Target, a bacterial adenylyl-sulfate kinase: MSFTLWFTGLSGAGKTSLSSRLYEELLKRSAPVELLDGDVIRNNFAQDLTFSREHRNINVKRIGFLSKLLNKHGVVAIVAMISPYEEVREQNRQTIGNYIEVFVDCPIDVLEKRDPKGLYARAKKGIVKNFTGVSDPYERPQHPEVVVHTNVQTIEESLSVILEYLKEKSFIE

Starting binder, a 66-residue miniprotein: QEDRERRRRLRRRLRHRRALLRLLERILQDEEENPGEDGDDEVQQELMRPLRTYIRFKRRELAEAQ

This is the structural model for those sequences.
């Protein structure tokens, strides 16, 4: 059964780490699967898009469409994007159908303290514009299928929560 | 023993990448031959452009891994 796992959350919350681990787990199970990571997308084939609300929504809709096509052809899609706006996430939920939203929840004050790449500090100084959670809003998912709390869970604990949901709902064995 | 397992993982990933690229190319062909029932050529082309760009990226990624 093909489906889309859509990881949403603030920069640095753990979306890439968790999605990569899940991708490897599904590859071991011989599932046709593709990982669509927002940083990879931006660096390789969405360089024309800024971080404005309009352009973020265009990017999120593009990846929603690609996910639908992958699912139509029997490929599981794993998406890791900040995807800050609820309306477009909900549009993708409807478009895709078998859509599982994973909210990667980490409090912004924890992320600001960790700040390993210095992005939050630069955003607070105004050096980085349109930074979600600082100068731009992040709209928390209202009805995510899964929530993980990466400030208090290890990556293994967070991964187990996701895998248990997938097993319980019969998306995987 | 660890080197053997690492080589197995790499080979598995390469096989998966090749298979996925062939599937993506088939998806593109299917969508070009059978446009969506919604029928808006401008909307279809906007959606197909990201897919074409993605396929070019995956081709380059595979070539670099070989």
């Amino acid at each position: 059964m093909s489906f889309t796992l859509w990881f949403t959350g603030l920069s640095g919350a753990g979306k890439t780490s968790l999605s990569s681990r899940l991708y490897e787990e599904l590859l071991k199970r011989s599932a046709p699967v593709e990982l669509l990571d927002g940083d990879v997308i931006r660096n390789n084939f969405a360089q024309d898009l800024t971080f404005s609300r309009e352009h973020r929504n265009i990017n999120v809709k593009r990846i929603g469409f690609l996910s639908k096509l992958l699912n139509k052809h029997g490929v599981v899609a794993i998406v890791a994007m900040i995807s800050p706006y609820e309306e477009v996430r909900e549009q993708n939920r409807q478009t895709i159908g078998n859509y599982i939203e994973v909210f990667v929840d980490c409090p912004i004050d924890v992320l600001e303290k960790r700040d390993p790449k210095g992005l939050y500090a630069r955003a607070k100084k105004g050096i980085v514009k349109n930074f979600t959670g600082v100068s731009d809003p992040y709209e928390r998912p209202q009805h995510p299928e899964v929530v993980v709390h990466t400030n208090v869970q290890t990556i293994e604990e967070s991964l187990s929560v996701i895998l248990e949901y997938l097993k319980e709902k019969s998306f995987i064995e | 023993q660890e080197d053997r397992e690492r080589r197995r993982r790499l080979r598995r990933r390469l096989r998966h990448r090749r298979a996925l690229l062939r599937l993506l190319e088939r998806i593109l062909q299917d969508e070009e031959e059978n446009p969506g029932e919604d029928g808006d050529d401008e909307v279809q082309q906007e959606l197909m452009r990201p897919l074409r760009t993605y396929i070019r990226f995956k081709r380059r990624e595979l070539a670099e891994a070989q």

The site was a largely helical face of the target, where hydrophobic Phe45, Phe65, Leu66 and Leu69 lay among charged residues such as Glu34, Arg62 and Lys72. The binder's first helix ran from target Glu24 past Val33 and Val75 to His73, while its second covered the phenylalanines. All structures and binding effects were computed rather than measured. Each step altered the best design so far, called the reference.

## Step 1: L20V/L47M/Y54T

The L20V/L47M/Y54T variant was predicted to be a far worse binder than the reference. Binder Tyr54 had hydrogen-bonded to target Glu34 and rested against Leu36, Phe45 and Leu66, while binder Leu20 and Leu47 met target Val75 and Phe65, respectively. Shortening residues 20 and 54 may have left gaps, but the variant could not be placed reliably enough to tell.

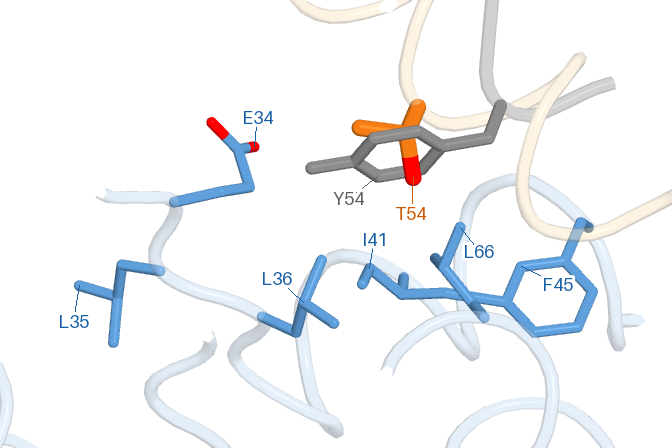
Y54T near target Glu34, Leu36, Phe45 and Leu66, with the old side chain gray, the new one orange and target residues blue. In every panel, a dashed line is a polar contact in that particular model; only those that persist from model to model count as bonds in the text.

## Step 2: D30Q/E31Y/F57Q

D30Q/E31Y/F57Q left predicted potency about unchanged. Binder Tyr31 still contacted target Leu69 but could not keep the salt bridge to Lys72. Binder Gln57 gave up the phenylalanine's contacts with target Val40 and Phe45, and Gln30 remained peripheral. The binder shifted and formed salt bridges to target Arg62 and Asp48, which may have compensated.

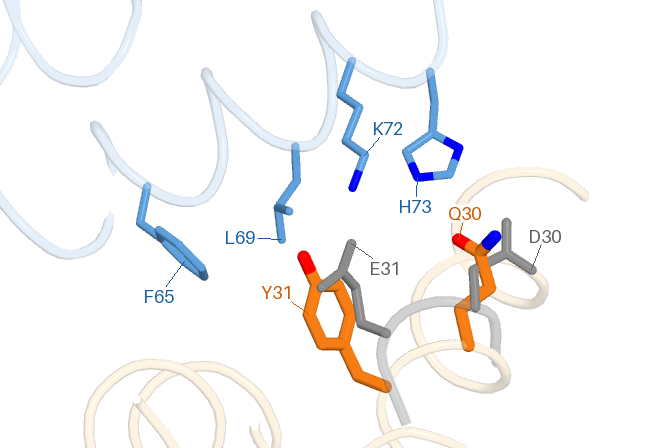
E31Y and D30Q beside target Leu69, Lys72 and His73.

## Step 3: L23N/P50E/Y54W

With L23N/P50E/Y54W, the binder was expected to bind more loosely. Binder Trp54 preserved the tyrosine's contacts, and Glu50 added a salt bridge to target Arg62. On the first helix, however, polar Asn23 only grazed target Val75, and binder His16 lost its packing against target Pro32 and Val33. These losses may have outweighed the new charge pair.

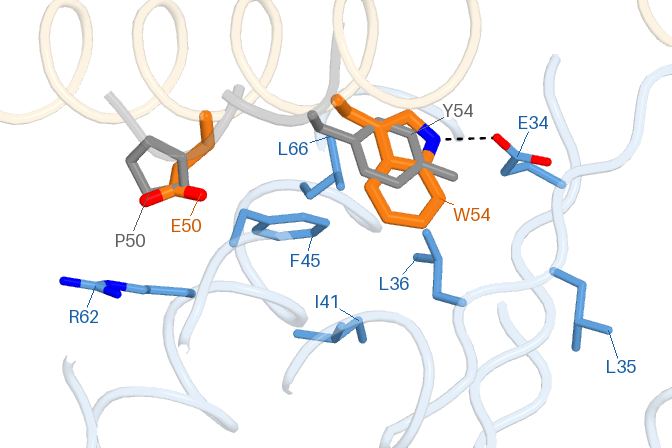
Y54W and P50E with target Glu34, Phe45 and Arg62.

## Step 4: R13Y/L47Q/F57L

For R13Y/L47Q/F57L, the computed result was a loss of binding relative to the reference. Neutral Tyr13 forfeited the binder's salt bridge to target Glu24, polar Gln47 scarcely reached target Phe65, and Leu57 only brushed target Val40 and Asn44. Binder His16 also lost its hydrogen bond to the backbone of target Val33, so the weakening was widely spread.

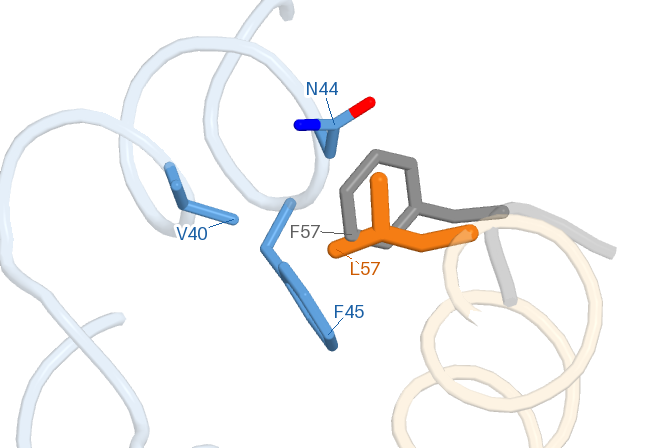
F57L opposite target Val40, Asn44 and Phe45.

## Step 5: R12Y/Y54L/F57D

R12Y/Y54L/F57D was predicted to reduce affinity. Binder Tyr12 gained packing and a backbone hydrogen bond at target Leu27, but Leu54 had no hydroxyl to offer target Glu34, and Asp57 made no lasting contact. Both of these positions lost hold of target Phe45, a plausible cost that the step could not divide between them.

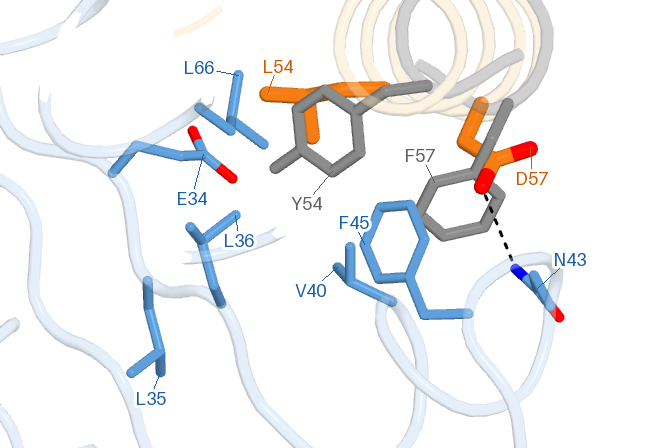
Y54L and F57D near target Glu34, Val40 and Phe45.

## Step 6: R12G/D30E/K58L

The R12G/D30E/K58L variant was modelled as a worse binder than the reference. Binder Leu58 lost the lysine's salt bridge to target Glu34, although binder Arg17 formed another. Positions 12 and 30 surrendered only faint contacts, and binder Phe57 left target Phe45. Glycine's flexibility may also have destabilized the first helix.

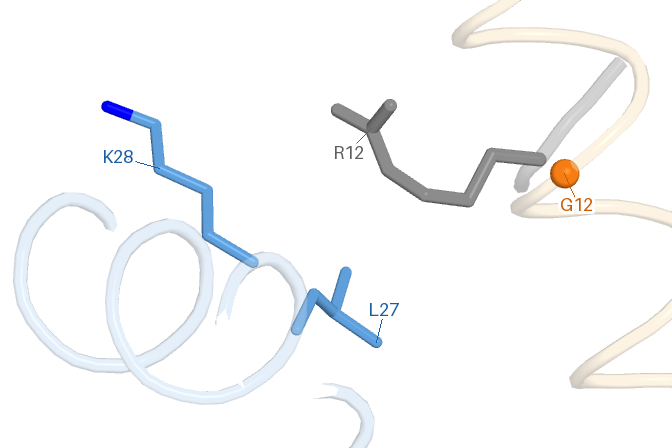
R12G beside target Leu27 and Lys28.

## Step 7: L23W/P50A/F57L

L23W/P50A/F57L rendered the binder far less potent in the prediction. Binder Leu23 had rested against target Val75, Pro50 against target Arg62, and Phe57 against target Val40, Asn44 and Phe45. A bulky indole at position 23 may not have fitted, but no dependable complex emerged to confirm this.

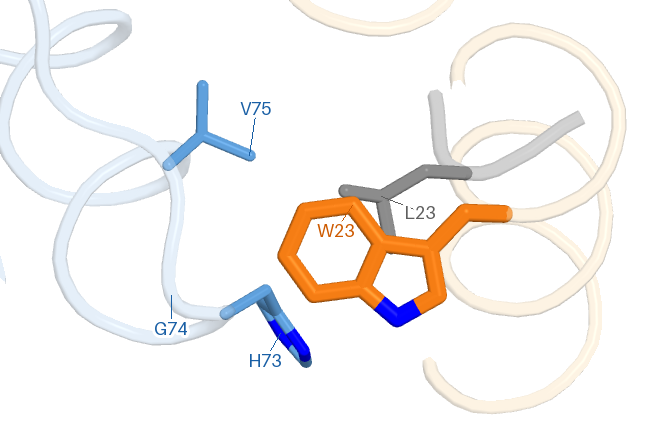
L23W near target His73, Gly74 and Val75.

## Step 8: R13K/I27E/Y54F

With R13K/I27E/Y54F, predicted binding was looser. Binder Phe54 kept the hydrophobic contacts but not the hydrogen bond to target Glu34. Lys13, despite its charge, did not maintain the bridge to target Glu24. Binder Glu27 bonded to target Lys72 and His73, yet the binder moved and its His16 left target Leu27 and Val33, suggesting poorer seating of the first helix.

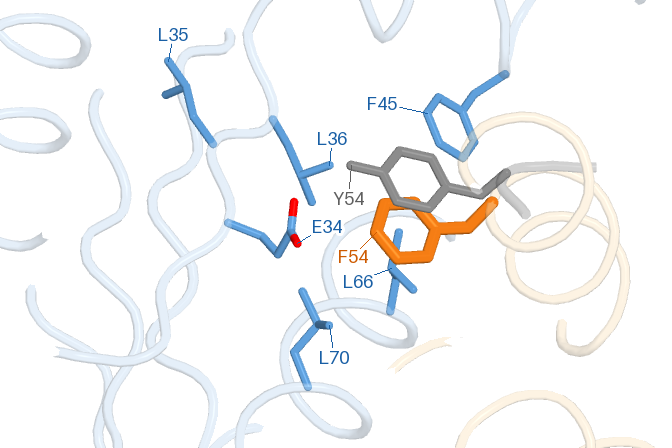
Y54F among target Glu34, Leu36, Phe45, Leu66 and Leu70.

## Step 9: D30E/L47F/F57S

For D30E/L47F/F57S, the computed result was approximate parity with the reference. Binder Phe47 reached beyond target Phe65 to Phe45, Arg62 and Leu66, and Glu30 hydrogen-bonded to target His73. In exchange, small Ser57 lost the ring's packing, and the repositioned binder lost its bridge to target Lys72. Gains and losses apparently balanced.

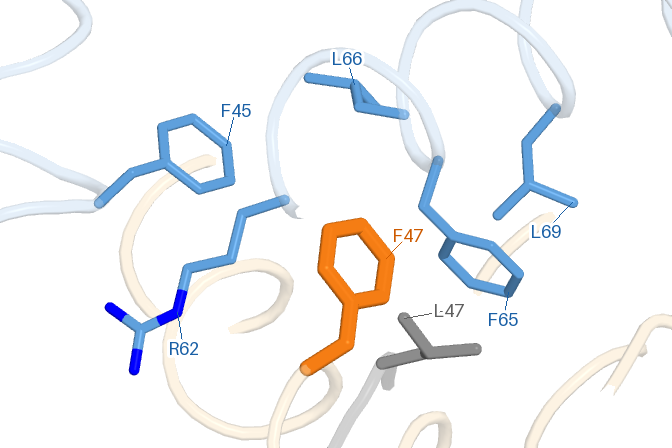
L47F among target Phe45, Arg62, Phe65 and Leu66.

## Step 10: R12I/P50Y/Y54I

R12I/P50Y/Y54I was predicted to roughly preserve affinity. Binder Ile54 retained only target Phase45's ring as a partner, and Ile12 lay clear of the target. Binder Tyr50, however, spread across target Phe45, Arg62 and Ile63, while binder Glu46 paired with that arginine. An aromatic ring one turn away may thus have offset the loss of Tyr54.

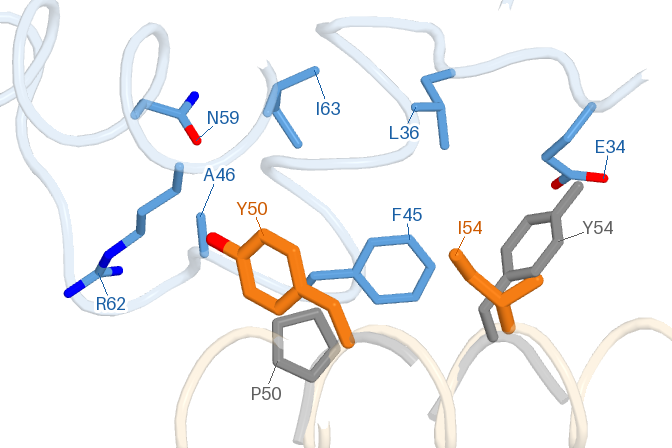
Y54I and P50Y near target Glu34, Phe45, Arg62 and Ile63, with the old binder laid onto the new pose.

## Step 11: R12T/R49F/L51A

The R12T/R49F/L51A variant was predicted to be a worse binder than the reference. Replacing binder Arg49 removed a like charge near target Arg62, but none of the new side chains engaged the target. Binder Leu51 had lightly touched target Leu66 and Leu69, and His16 now lost its packing on target Val33. These modest changes did not clearly explain the decline.

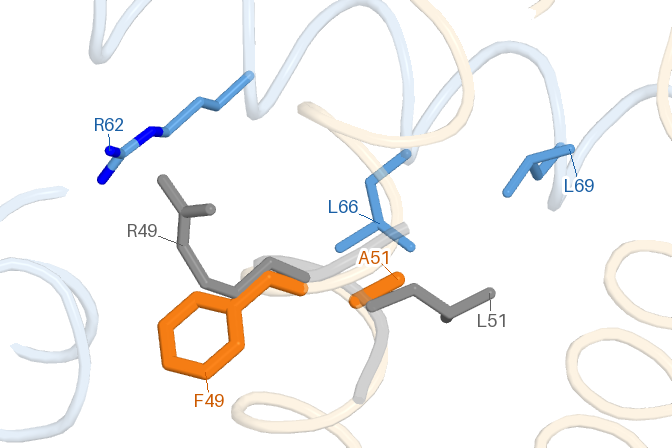
L51A and R49F near target Arg62, Leu66 and Leu69.

## Step 12: R12M/L47V/P50H

R12M/L47V/P50H made the binder neither clearly more nor less potent in the model. Binder Val47 kept a hydrophobic contact with target Phe65, His50 hydrogen-bonded to target Arg62, and Met12 stayed off the interface. New polar interactions may have been offset by lost packing at target Val75 and Leu66.

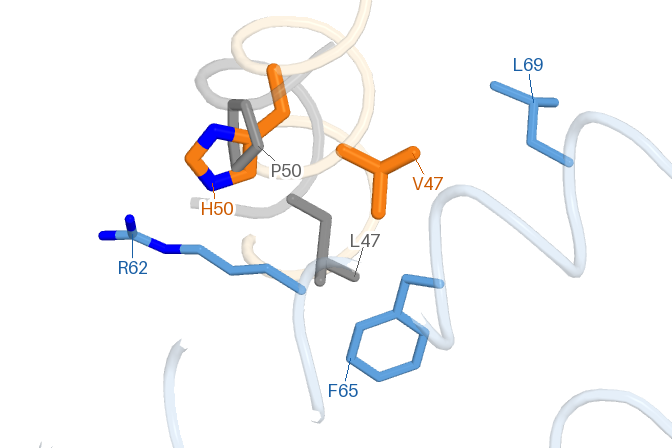
P50H and L47V with target Arg62 and Phe65.

## Step 13: L24I/L47Y/L51E

With L24I/L47Y/L51E, the binder was expected to bind more loosely. Binder Tyr47 abandoned target Phe65 for Ile58 and a backbone hydrogen bond with Arg62. Binder Glu51 put a charge near hydrophobic target Leu69, and Ile24 lost a faint contact with target Leu70. The bridge to target Lys72 also broke. Added polarity probably suited this hydrophobic patch poorly.

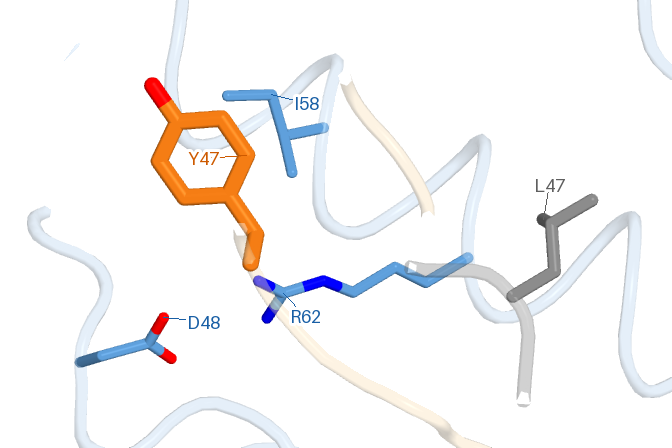
L47Y near target Ile58 and Arg62, with the old binder laid onto the new pose.

## Step 14: R12K/L23V/K58I

For R12K/L23V/K58I, computed binding was about level with the reference. Binder Val23 still met target Val75, and Lys12 remained as peripheral as the arginine. Binder Ile58 lost the bridge to target Glu34, but Arg17 again supplied one. Since the same exchange occurred in step 6, losing the lysine probably did not explain that earlier decline alone.

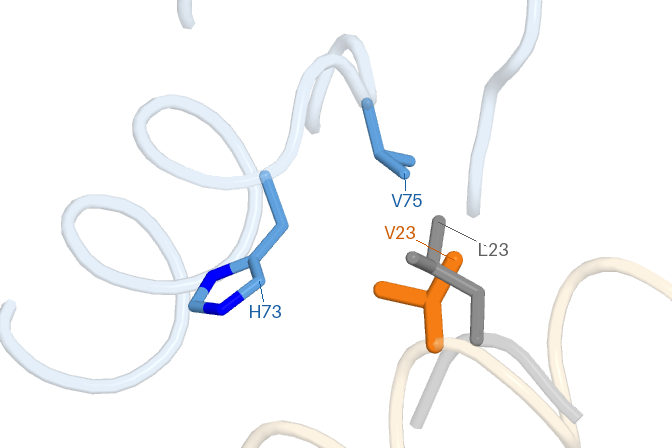
L23V beside target His73 and Val75.

## Step 15: D30E/E31A/L47I

D30E/E31A/L47I was predicted to leave affinity much as it was. Binder Ile47 maintained hydrophobic contact with target Phe65, and Glu30 only skimmed target His73. Binder Ala31 relinquished both target Leu69 and Lys72, suggesting that the original glutamate contributed little overall.

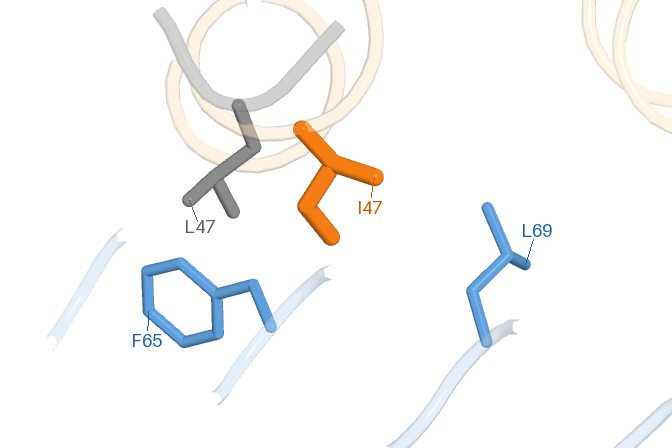
L47I next to target Phe65 and Leu69.

## Step 16: L23A/E31Q/V43F

The L23A/E31Q/V43F variant was predicted to be a far better binder, and it became the reference. Where binder Val43 had made no persistent contact, Phe43 lay against target Lys61 and Phe65. Binder Gln31 kept target Leu69, while Asp30 took over the bridge to target Lys72. Ala23 only grazed target His73 and Val75, and binder Ile27 reached target Leu70 as the complex rearranged.

The new ring probably extended the buried surface, and alanine may have let the first helix settle, although no substitution was tested alone. Binder Tyr54 moved from target Leu36 and Leu66 toward Val40 and Asn44, keeping its bond to Glu34.

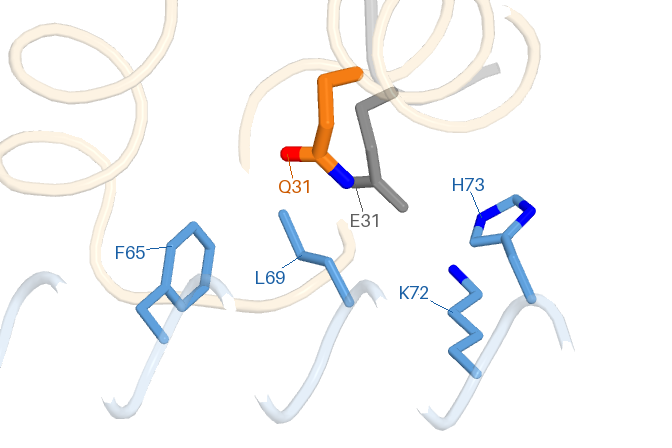
E31Q near target Leu69, Lys72 and His73.

## Step 17: D30L/Q44M/Y54N

D30L/Q44M/Y54N rendered the binder far less potent than the new reference in the prediction. Binder Met44 kept the glutamine's contact with target Phe65, but Leu30 could not pair with target Lys72. Small Asn54 lost target Glu34 and merely skirted the stretch from Asn44 to Asp48. The binder shifted and its His16 left target Val33, so both helices seemed to have lost anchorage.

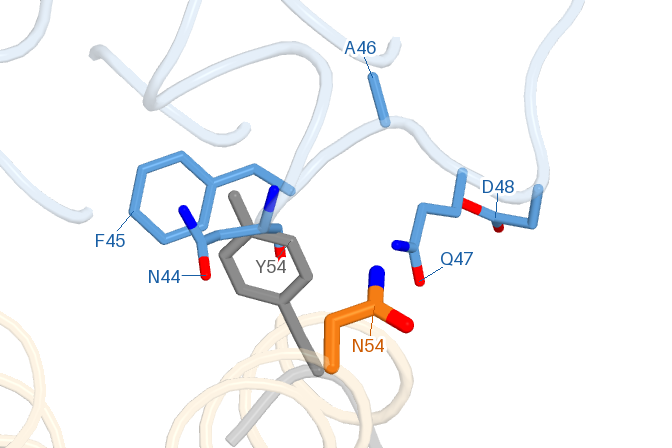
Y54N along target Asn44 to Asp48, with the old binder laid onto the new pose.

## Step 18: R12L/R26A/F57D

With R12L/R26A/F57D, predicted binding was tighter, and the variant became the reference. The contacts did not explain why. Binder Leu12 lost a faint touch on target Leu27, Ala26 remained marginal to target His73, and position 57 was disengaged both before and after. Lower positive charge may have helped near the target's lysines and arginines.

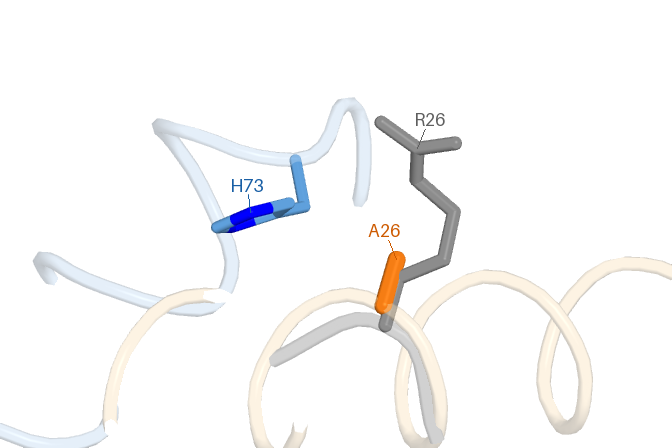
R26A near target His73.

## What the target wanted

The best design carried R12L/L23A/R26A/E31Q/V43F/F57D and was predicted to bind far better than the starting binder, with a confidently modelled interface.

Final binder: QEDRERRRRLRLRLRHRRALLRALEAILQDQEENPGEDGDDEFQQELMRPLRTYIRDKRRELAEAQ

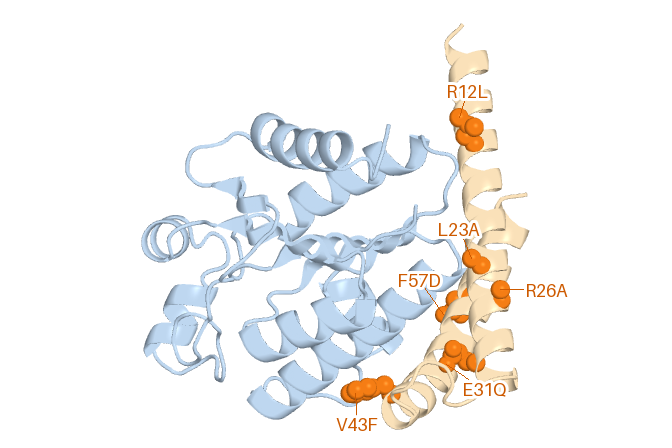
The final complex, with the target pale blue, the binder pale orange and side chains differing from the start as orange spheres.

On the binder's first helix, the predictions favored Arg13 opposite target Glu24 and His16 bonded to the backbone of target Val33. Every variant in which His16 lost contact with Val33 fared worse. Hydrophobic binder Leu20 and Ile27 covered target Val75 and the Leu69–His73 region, respectively, with alanine or a modest aliphatic side chain at position 23. In the final arrangement, binder Asp30 and loop residue Asp38 both paired with target Lys72.

On the second helix, the predictions favored an aromatic at position 43 near target Lys61, a nonpolar residue at 47 against target Phe65, and Tyr54, whose ring covered target Phe45 while its hydroxyl bonded to Glu34. Binder Glu46 and Lys58 complemented target Arg62 and Glu34, respectively. Neither Arg12 nor Phe57 of the binder was required.

Because substitutions always came in groups, the cautions remained inferences. The predictions argued against bulk at binder position 23, polar groups at 47, replacing Arg13 or Leu51, and giving up Tyr54 without compensating contacts nearby.